Substitutions in a minibinder against a Fic family protein

The binder covers a largely helical surface on a Fic family protein from Eubacteriales. A target helix bearing both hydrophobic and polar side chains runs through the middle of the site, flanked by loops and further helices. The 91-residue binder meets this surface with its first, third and fourth helices.

Target sequence: MAQREDRGVYRKIPVKIMGAENEPPQPYMVPIFMEQLIKEHKEQKKKMHLIEAVSRFHLEFEGIHPFIDGNGRTGRQLLNFELMQEGYLPINVKFTDRRKYYDAFQSYHIEQNAEPMIQLIGGYVEEELDKYLEIVIGEV

Starting binder sequence: MSDKEIFRRTRKIQKKLLEILTNDNPNLIEELQELLKEANELLVELEKELTDEEKEYLAELESFVYMAEQIIKGEPGFFKQMRKIFKALSE

Predicted starting complex, target first:
């Protein structure tokens, strides 16, 4: 059944985020919140360090949960896209850091504290740079 | 295959995919199909060589391959929405 307008790719069903206490917005609000998020993100990038801006975007994106499936994967793709556009290396959330990663969402959505995610993402960016430098130096 | 070579090949494919997704390209599907073939060959090779723990390093490449597969299967609504977001973030 063909049913999707441009905004129709966004979910039309209420959803829950696994392991989160906050509830995502109702489907009719998803396009509105996504448009607002993108607009605000562009302004935030002018005012703060890129790592903080992309971390806050990631937190907000996942809180909106705009798709039926693949929101975590999509959110990380968008994060890495912006990192690479600005000359950074893409990152991956380690399996051993899953609790810390999910706790960072809870810190943001319950306590309005983005620092755990900013530190986690920033740490990964630094770690990927260190790996790159070892590769380059080790080839000397 | 050394860690250095894995790193280089993985990042090259990721960069090409992001370039394809962000540029207006009349040959989009053909370029995605070629890139997907390269990426799948690398993933198969690495799955033979890496431990499960090491494969976490490639999670982003696997995510990009999934996205390309959805586009090739004719999921244009999802792809169009993703490109709109990518382009908006680039402005």
């Amino acid at each position: 059944m063909a049913q999707r307008e441009d905004r129709g790719v966004y979910r039309k069903i209420p959803v829950k985020i696994m392991g989160a206490e906050n509830e995502p917005p109702q489907p009719y609000m998803v396009p509105i919140f996504m448009e607002q998020l993108i607009k605000e993100h562009k302004e935030q990038k002018k005012k703060m360090h890129l790592i903080e801006a992309v971390s806050r975007f990631h937190l907000e994106f996942e809180g909106i949960h705009p798709f039926i499936d693949g929101n975590g994967r999509t959110g990380r793709q968008l994060l890495n896209f912006e990192l690479m556009q600005e000359g950074y290396l893409p990152i991956n959330v380690k399996f051993t850091d899953r609790r810390k990663y999910y706790d960072a969402f809870q810190s943001y959505h319950i306590e309005q504290n983005a620092e755990p995610m900013i530190q986690l993402i920033g740490g990964y960016v630094e770690e990927e740079l260190d790996k790159y430098l070892e590769i380059v130096i080790g080839e000397v | 295959m050394s860690d250095k070579e894995i790193f280089r090949r993985t990042r090259k494919i990721q960069k090409k995919l992001l370039e394809i997704l962000t540029n207006d390209n009349p040959n989009l599907i053909e370029e995605l199909q070629e890139l997907l073939k390269e990426a799948n060959e690398l993933l198969v090779e690495l799955e033979k060589e890496l431990t499960d723990e090491e494969k976490e390093y490639l999670a982003e490449l696997e995510s990009f391959v999934y996205m390309a597969e959805q586009i090739i299967k004719g999921e244009p609504g999802f792809f169009k929405q993703m490109r709109k977001i990518f382009k908006a973030l680039s402005e």

All structures and binding effects described here come from computation, and none is an experimental result. Each round applies substitutions to the working design, the best binder so far, and is judged against it.

1. The round tests F7H+Q81R. Binder Phe7 rests on target Leu89, Tyr132 and Ile135, while binder Gln81 lies against target Val9, Tyr10 and Phe67 and hydrogen-bonds to Tyr10. Predicted binding is weaker, and the pair is dropped. The complex cannot be modelled reliably, so the new contacts are unknown. Both substitutions bring more polar side chains to hydrophobic patches, and either could be responsible.

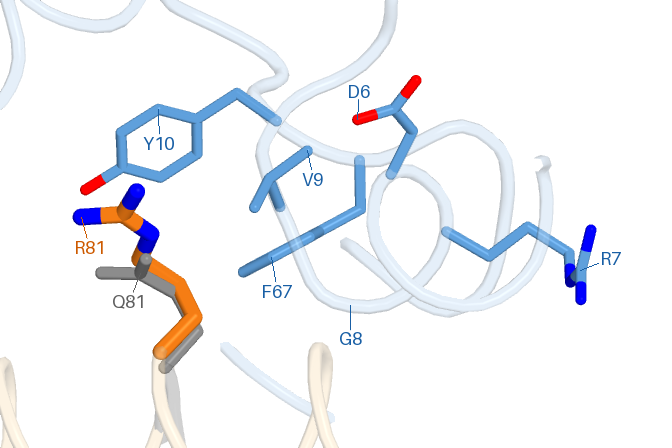
Q81R near target Val9, Tyr10 and Phe67, with the old side chain in gray, the new one in orange and target residues in blue. Here and below, any dashes link polar atoms that lie close in one sampled model; some don't hold up in repeat predictions, and the text doesn't count them.

2. K4R changes a lysine in the binder's first helix that leans on target Ile135 and Glu139. The substitution is predicted to be neutral and is not kept. Arginine still touches target Ile135 and trades Glu139 for Gly138, so one long, positive side chain seems to serve as well as the other.

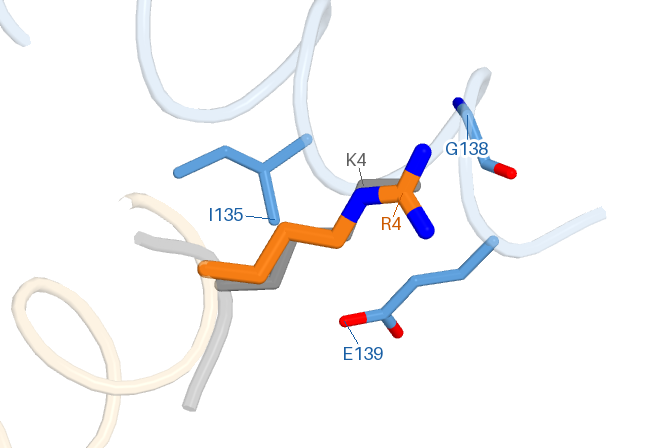
K4R beside target Ile135, Gly138 and Glu139.

3. E91D shortens the binder's C-terminal residue, which forms a salt bridge with target Lys42. Predicted binding is about the same, and Glu91 stays. Aspartate hardly reaches the lysine, suggesting that this terminal salt bridge contributes little.

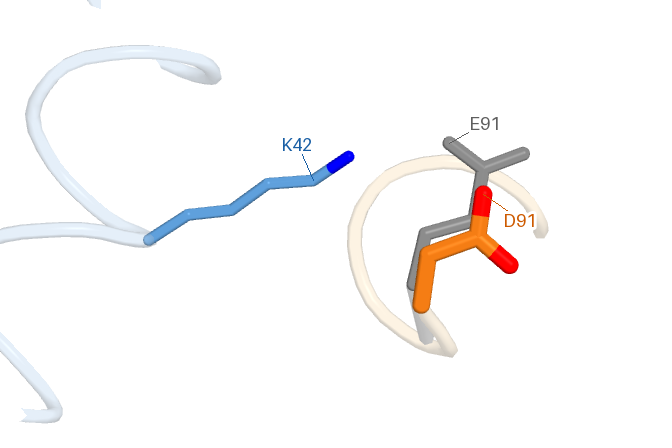
E91D beside target Lys42.

4. In L18S+Q81H, binder Leu18 starts against target Phe81 and Met84, and binder Gln81 against target Val9, Tyr10 and Phe67. The pair is expected neither to help nor to hurt and is set aside. Serine keeps only target Phe81. Histidine touches target Val9 and Tyr10 and forms hydrogen bonds with the backbone of Gly8 and Tyr10. A loss at one site may offset a gain at the other.

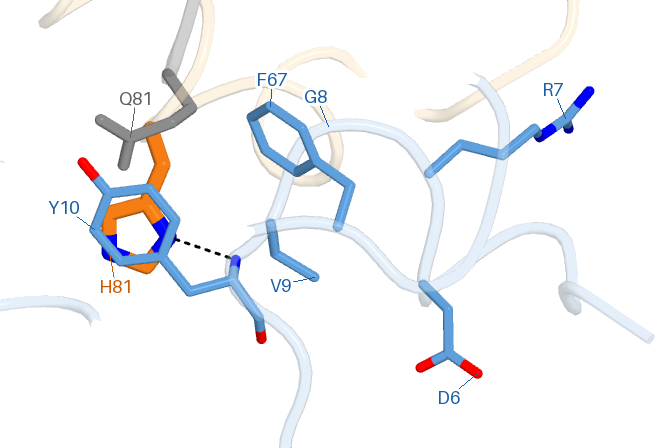
Q81H among target Gly8, Val9, Tyr10 and Phe67.

5. A59V+Y66E alters the binder's third helix, where Ala59 grazes target Asn92 and Tyr66 grazes target Arg73. The variant is predicted to bind about as well, so the working design stands. Valine now packs against target Asn92, but glutamate finds no lasting partner. An opposite charge near an arginine does not guarantee a salt bridge.

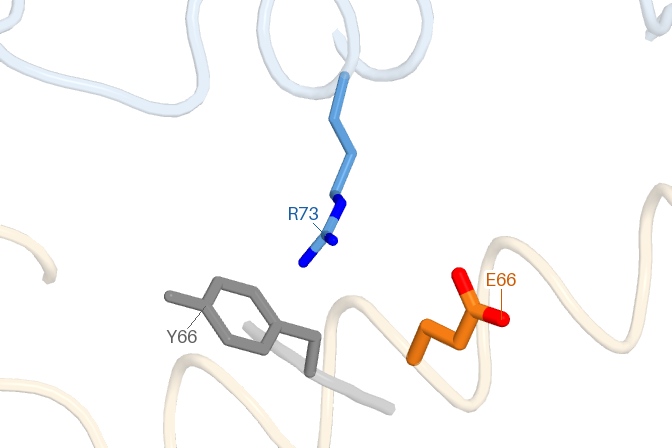
Y66E near target Arg73.

6. Q81V+F86L changes the binder's fourth helix, where Gln81 meets target Val9, Tyr10 and Phe67, and Phe86 covers target Leu78 and Phe81. The pair is predicted to bind more tightly and becomes the working design. Valine gives up the hydrogen bond and sits against target Asp6, Val9 and Tyr10, while leucine keeps both of the phenylalanine's partners. Farther away, binder Glu56 gains a salt bridge with target Lys131, although it also approaches the like-charged Glu128. Smaller hydrophobic side chains may let the binder seat better, but neither substitution can be credited alone.

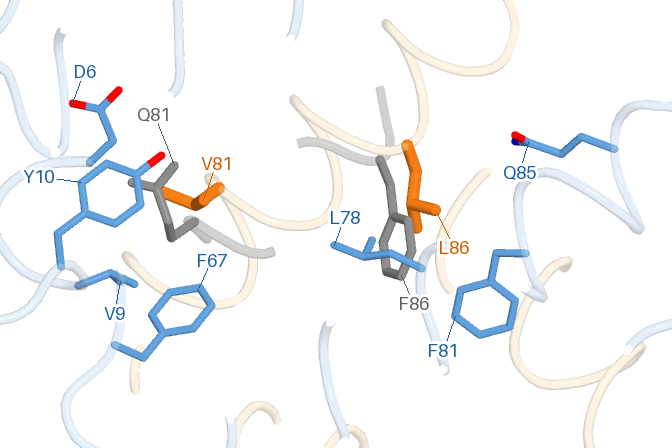
Q81V+F86L with target Asp6, Val9, Tyr10, Leu78 and Phe81.

7. Next comes Y66F+M82I. In the current working design, binder Tyr66 lies on target Gly70 and Arg73 and hydrogen-bonds to the Asp69 backbone, and binder Met82 touches target Thr74 and Leu78. Predicted binding is stronger, and both are carried forward. Phenylalanine keeps the packing without the hydroxyl, whereas isoleucine only brushes the methionine's partners. Binder Gln14 gains a hydrogen bond to target Gln77, and binder Met67 reaches target Thr74. The benefit may come from these neighboring adjustments, and its division between the substitutions is unknown.

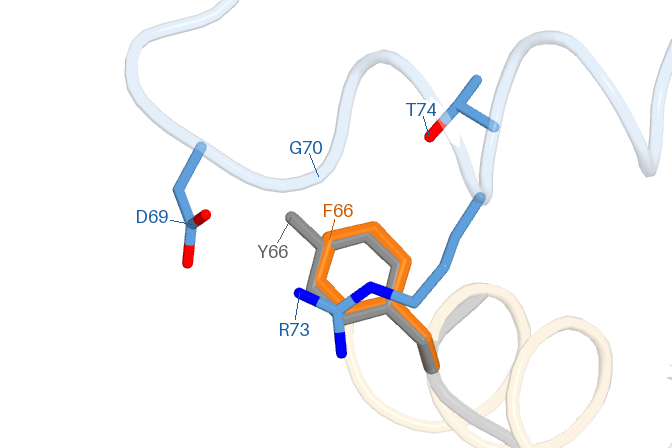
Y66F beside target Asp69, Gly70 and Arg73.

8. F78Q replaces a binder ring that packs against target Phe67 and Thr74. The substitution is expected to hurt and is rejected. Glutamine retains target Phe67 and hydrogen-bonds to the Asp69 backbone, but loses Thr74. Binder Arg11 and Gln14 also lose their polar links to the target. One new hydrogen bond apparently cannot replace a broad aromatic surface.

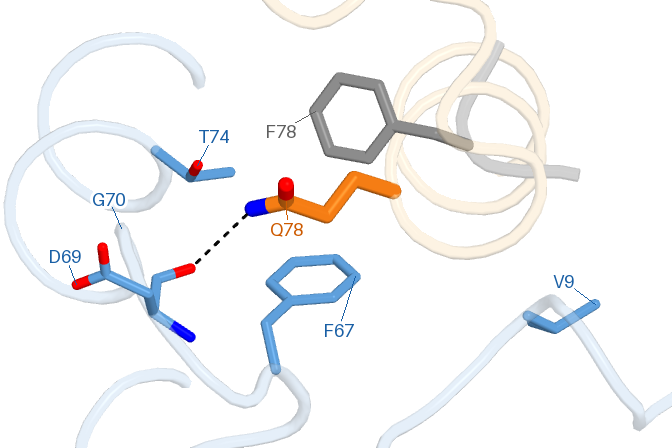
F78Q with target Phe67, Asp69 and Thr74.

9. L18V trims a binder leucine that now spans target Phe81, Met84 and Gln85. The variant is predicted to bind worse, so Leu18 remains. Valine reaches only target Phe81, and binder Gln14 loses its hydrogen bond to target Gln77. Shorter reach is a plausible cause. Serine was tolerated here in round 4, but in an earlier design and with a second substitution that may have compensated.

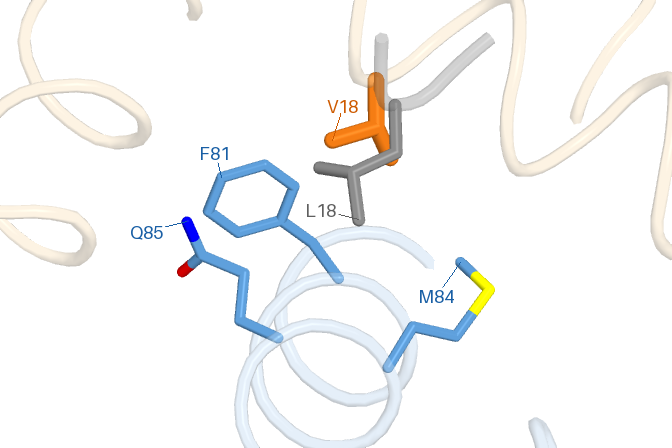
L18V facing target Phe81, Met84 and Gln85.

10. F7K+N40H changes binder Phe7, which rests on target Tyr132 and Ile135, and binder Asn40, which has no stable target contact. The pair is predicted to be deleterious and is discarded. Lysine forms a salt bridge with target Glu128, but leaves the hydrophobic patch and comes near the positive Lys131. Histidine stays clear of the target. The lost ring is the likelier cause, though it is not tested alone.

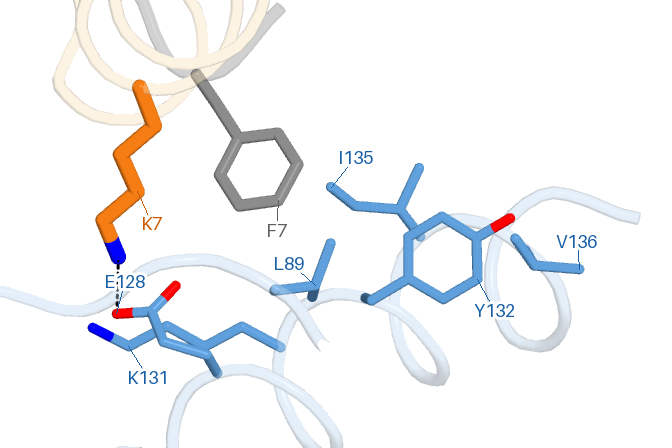
F7K near target Glu128, Lys131, Tyr132 and Ile135.

11. In F66Q+S90N, binder Phe66 begins on target Gly70 and Arg73, and binder Ser90 only skims target Gln85. Predicted binding is much weaker, and neither is kept. The new glutamine hydrogen-bonds to target Arg73 and the asparagine to target Gln85, yet binder Gln14, Ser63 and Met67 each lose a contact with the central helix. Disturbed packing may outweigh the added bonds. Because glutamate at 66 was tolerated in round 5, when the ring there made little contact, any need for a ring probably depends on how the binder sits.

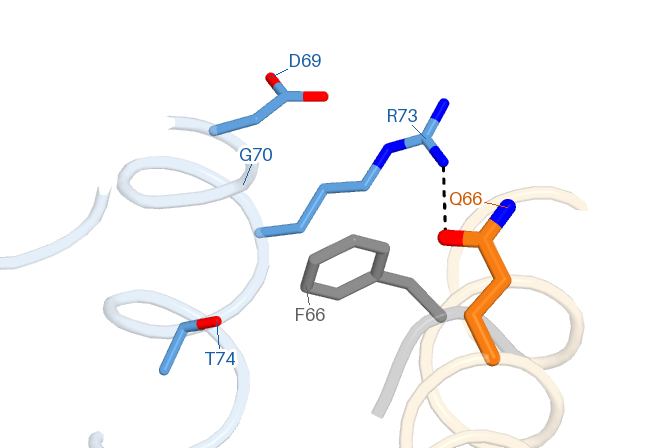
F66Q beside target Gly70 and Arg73.

12. L86R replaces a binder leucine that packs on target Leu78 and Phe81, with a backbone hydrogen bond to Gln85. It is expected to hurt greatly and is rejected. Arginine keeps only target Phe81, and binder Leu17 loses its contact with that ring. This hydrophobic site accommodates phenylalanine or leucine, and probably offers a charged group too little compensation for leaving water.

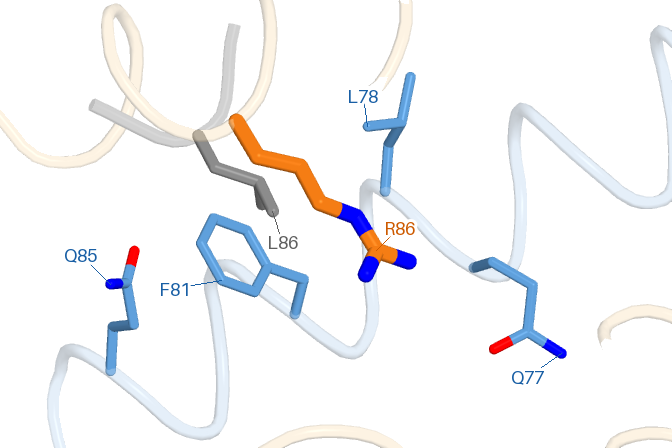
L86R against target Leu78, Phe81 and Gln85.

13. R11E+E60I changes two charged binder residues. Arg11 packs on target Pro90, hydrogen-bonds to its backbone and forms a salt bridge with Glu128, while Glu60 touches and hydrogen-bonds to target Asn92. The pair is predicted to bind more weakly and is dropped. Glutamate at 11 loses all of the arginine's interactions and just brushes target Leu89. Isoleucine packs on target Ile91 and Asn92 but cannot supply a side-chain hydrogen bond. Either polar loss could explain the result.

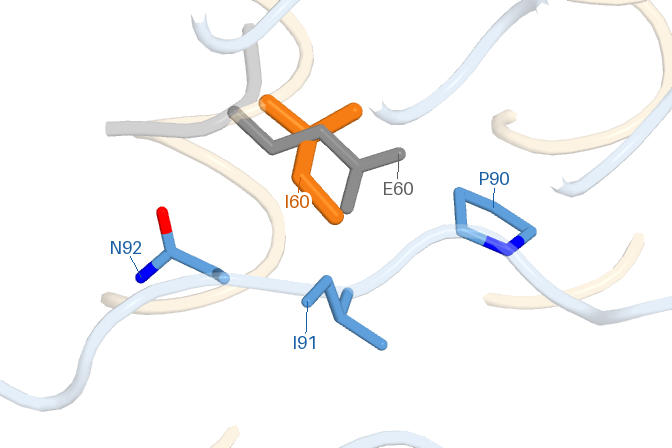
E60I with target Pro90, Ile91 and Asn92.

14. L89F enlarges a residue near the end of the binder's fourth helix. The leucine sits among target His41, Phe57 and Glu82, and its backbone hydrogen-bonds to Lys45. Predicted binding is far stronger, and the variant becomes the working design. Phenylalanine preserves those contacts and adds target Leu78. Binder Met67 also reaches that leucine, and binder Phe64 gains a backbone hydrogen bond to target Gln77. The ring probably fills the pocket more completely, and here the gain belongs to a single substitution.

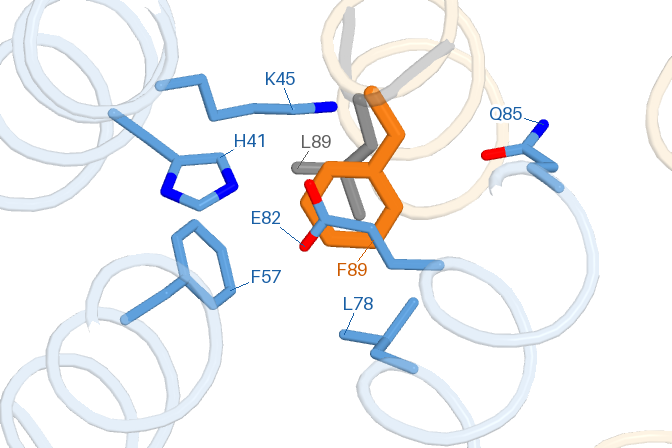
L89F among target His41, Lys45, Phe57, Leu78 and Glu82.

15. T51S+F89L changes binder Thr51, in a loop with no lasting target contact, and returns the pocket residue of round 14 to leucine. The variant is predicted to bind worse, so Phe89 stays. Serine makes no steady contact either. Leucine loses target Leu78, and the gains at binder Phe64 and Met67 disappear. This mirror image of round 14 points to the smaller pocket residue as the cause.

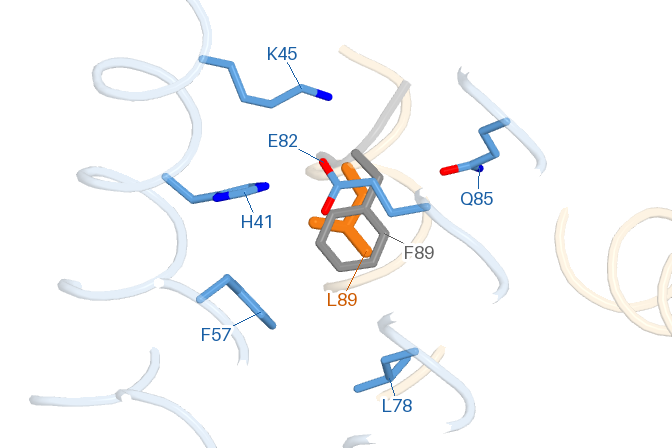
F89L among target His41, Phe57, Leu78 and Glu82.

16. F7K+K80E replaces binder Phe7, still on target Tyr132 and Ile135, and binder Lys80, which grazes target Glu5. The pair is expected to hurt and is not adopted. Lysine at 7 again trades hydrophobic packing for a salt bridge to target Glu128, close to Lys131, and glutamate at 80 finds no partner. The repeated pattern supports a preference for phenylalanine at 7, although K80E may contribute.

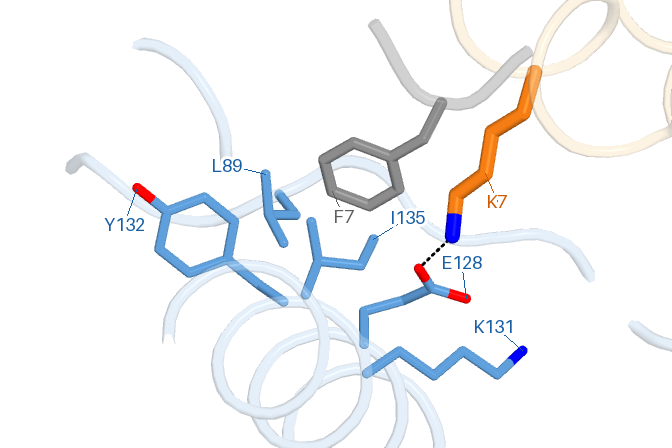
F7K with target Glu128, Lys131, Tyr132 and Ile135.

17. Y57F+K80E alters two marginal contacts, binder Tyr57 near target Asn92 and binder Lys80 near target Glu5. The variant is predicted to bind far more weakly and is discarded. Phenylalanine remains marginal, glutamate has no stable contact, and binder Phe64 and Met67 lose their round 14 gains. Repulsion between the new glutamate and target Glu5 and Asp6 is possible, but the local contacts do not explain so large an effect.

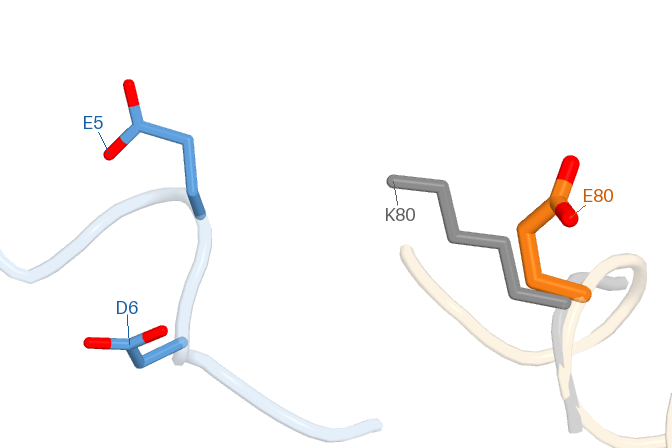
K80E near target Glu5 and Asp6.

18. K4E reverses the charge of binder Lys4, which lies on target Ile135 and Glu139. Predicted binding is essentially unchanged, and the lysine is retained. Glutamate keeps target Ile135 and loses Glu139. Together with round 2, this suggests that charge matters little at this edge.

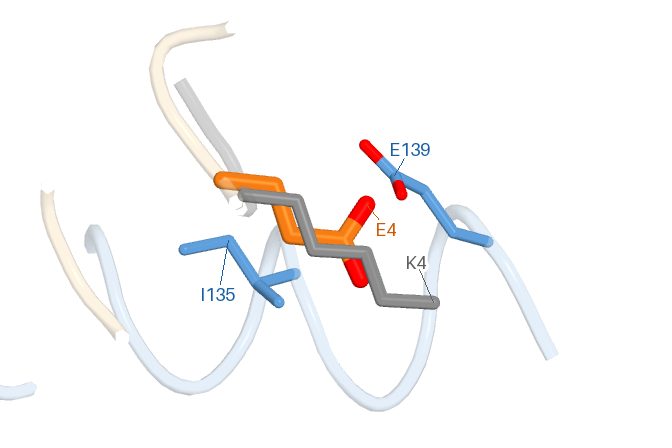
K4E beside target Ile135 and Glu139.

19. K4E+F78M combines that reversal with a change at binder Phe78, which now covers target Val9, Phe67 and Thr74. The pair is predicted to be strongly deleterious and is rejected. Glutamate again touches target Ile135, while methionine keeps only target Phe67. Binder Arg11 and Gln14 lose hydrogen bonds, as in round 8. Since K4E alone is predicted to be neutral, F78M is the likely cause, suggesting that the site needs the ring's shape as well as its hydrophobicity.

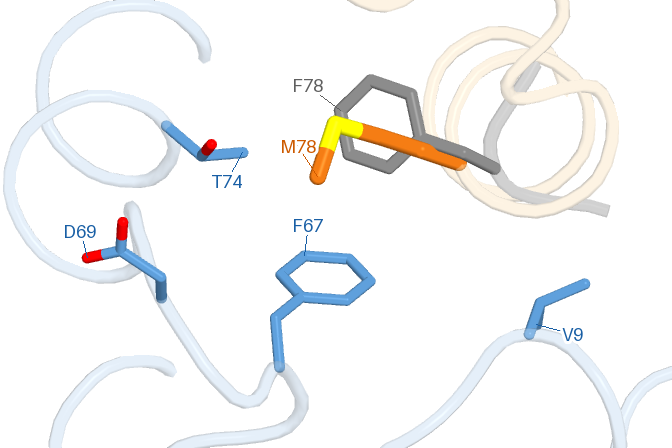
F78M with target Val9, Phe67 and Thr74.

The best design is the one from round 14, carrying Y66F+Q81V+M82I+F86L+L89F. It is predicted to bind far better than the starting binder, and its interface is modelled with confidence.

Final binder sequence: MSDKEIFRRTRKIQKKLLEILTNDNPNLIEELQELLKEANELLVELEKELTDEEKEYLAELESFVFMAEQIIKGEPGFFKVIRKILKAFSE

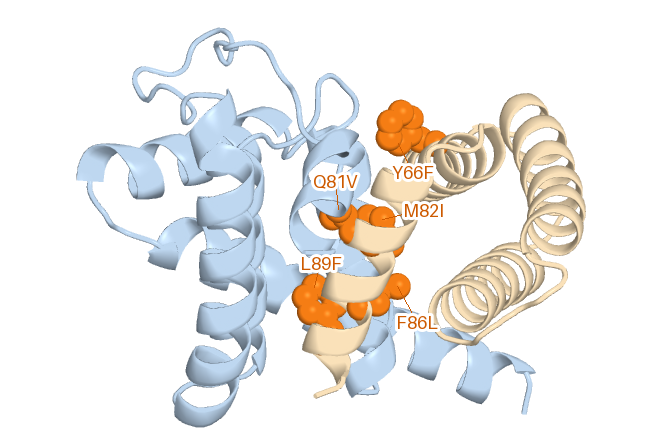
The whole final complex, with the target in pale blue, the binder in pale orange and side chains that differ from the start as orange spheres.

For this target, the predictions favor well-fitted hydrophobic side chains along the central helix and in the pockets beside it. The clearest preferences are phenylalanine at binder 89, among target His41, Phe57, Leu78 and Glu82, and phenylalanine at binder 78, against target Val9, Phe67 and Thr74. Binder Leu18 and an uncharged hydrophobic residue at 86 cover target Phe81. Paired substitutions give less direct support for binder Phe7, Phe66, Val81 and Ile82.

The favored designs also preserve a few polar anchors: binder Arg11 to target Pro90 and Glu128, binder Glu60 to target Asn92, and binder Gln14 to target Gln77, a bond missing from many variants with weaker predicted binding. Binder positions 4 and 91 appear tolerant. The predictions argue against placing a charge at binder 86 or 7, giving up the ring at 78 or 89, and perhaps introducing an acid at 80. On this surface, a new hydrogen bond or salt bridge is seldom expected to repay lost packing.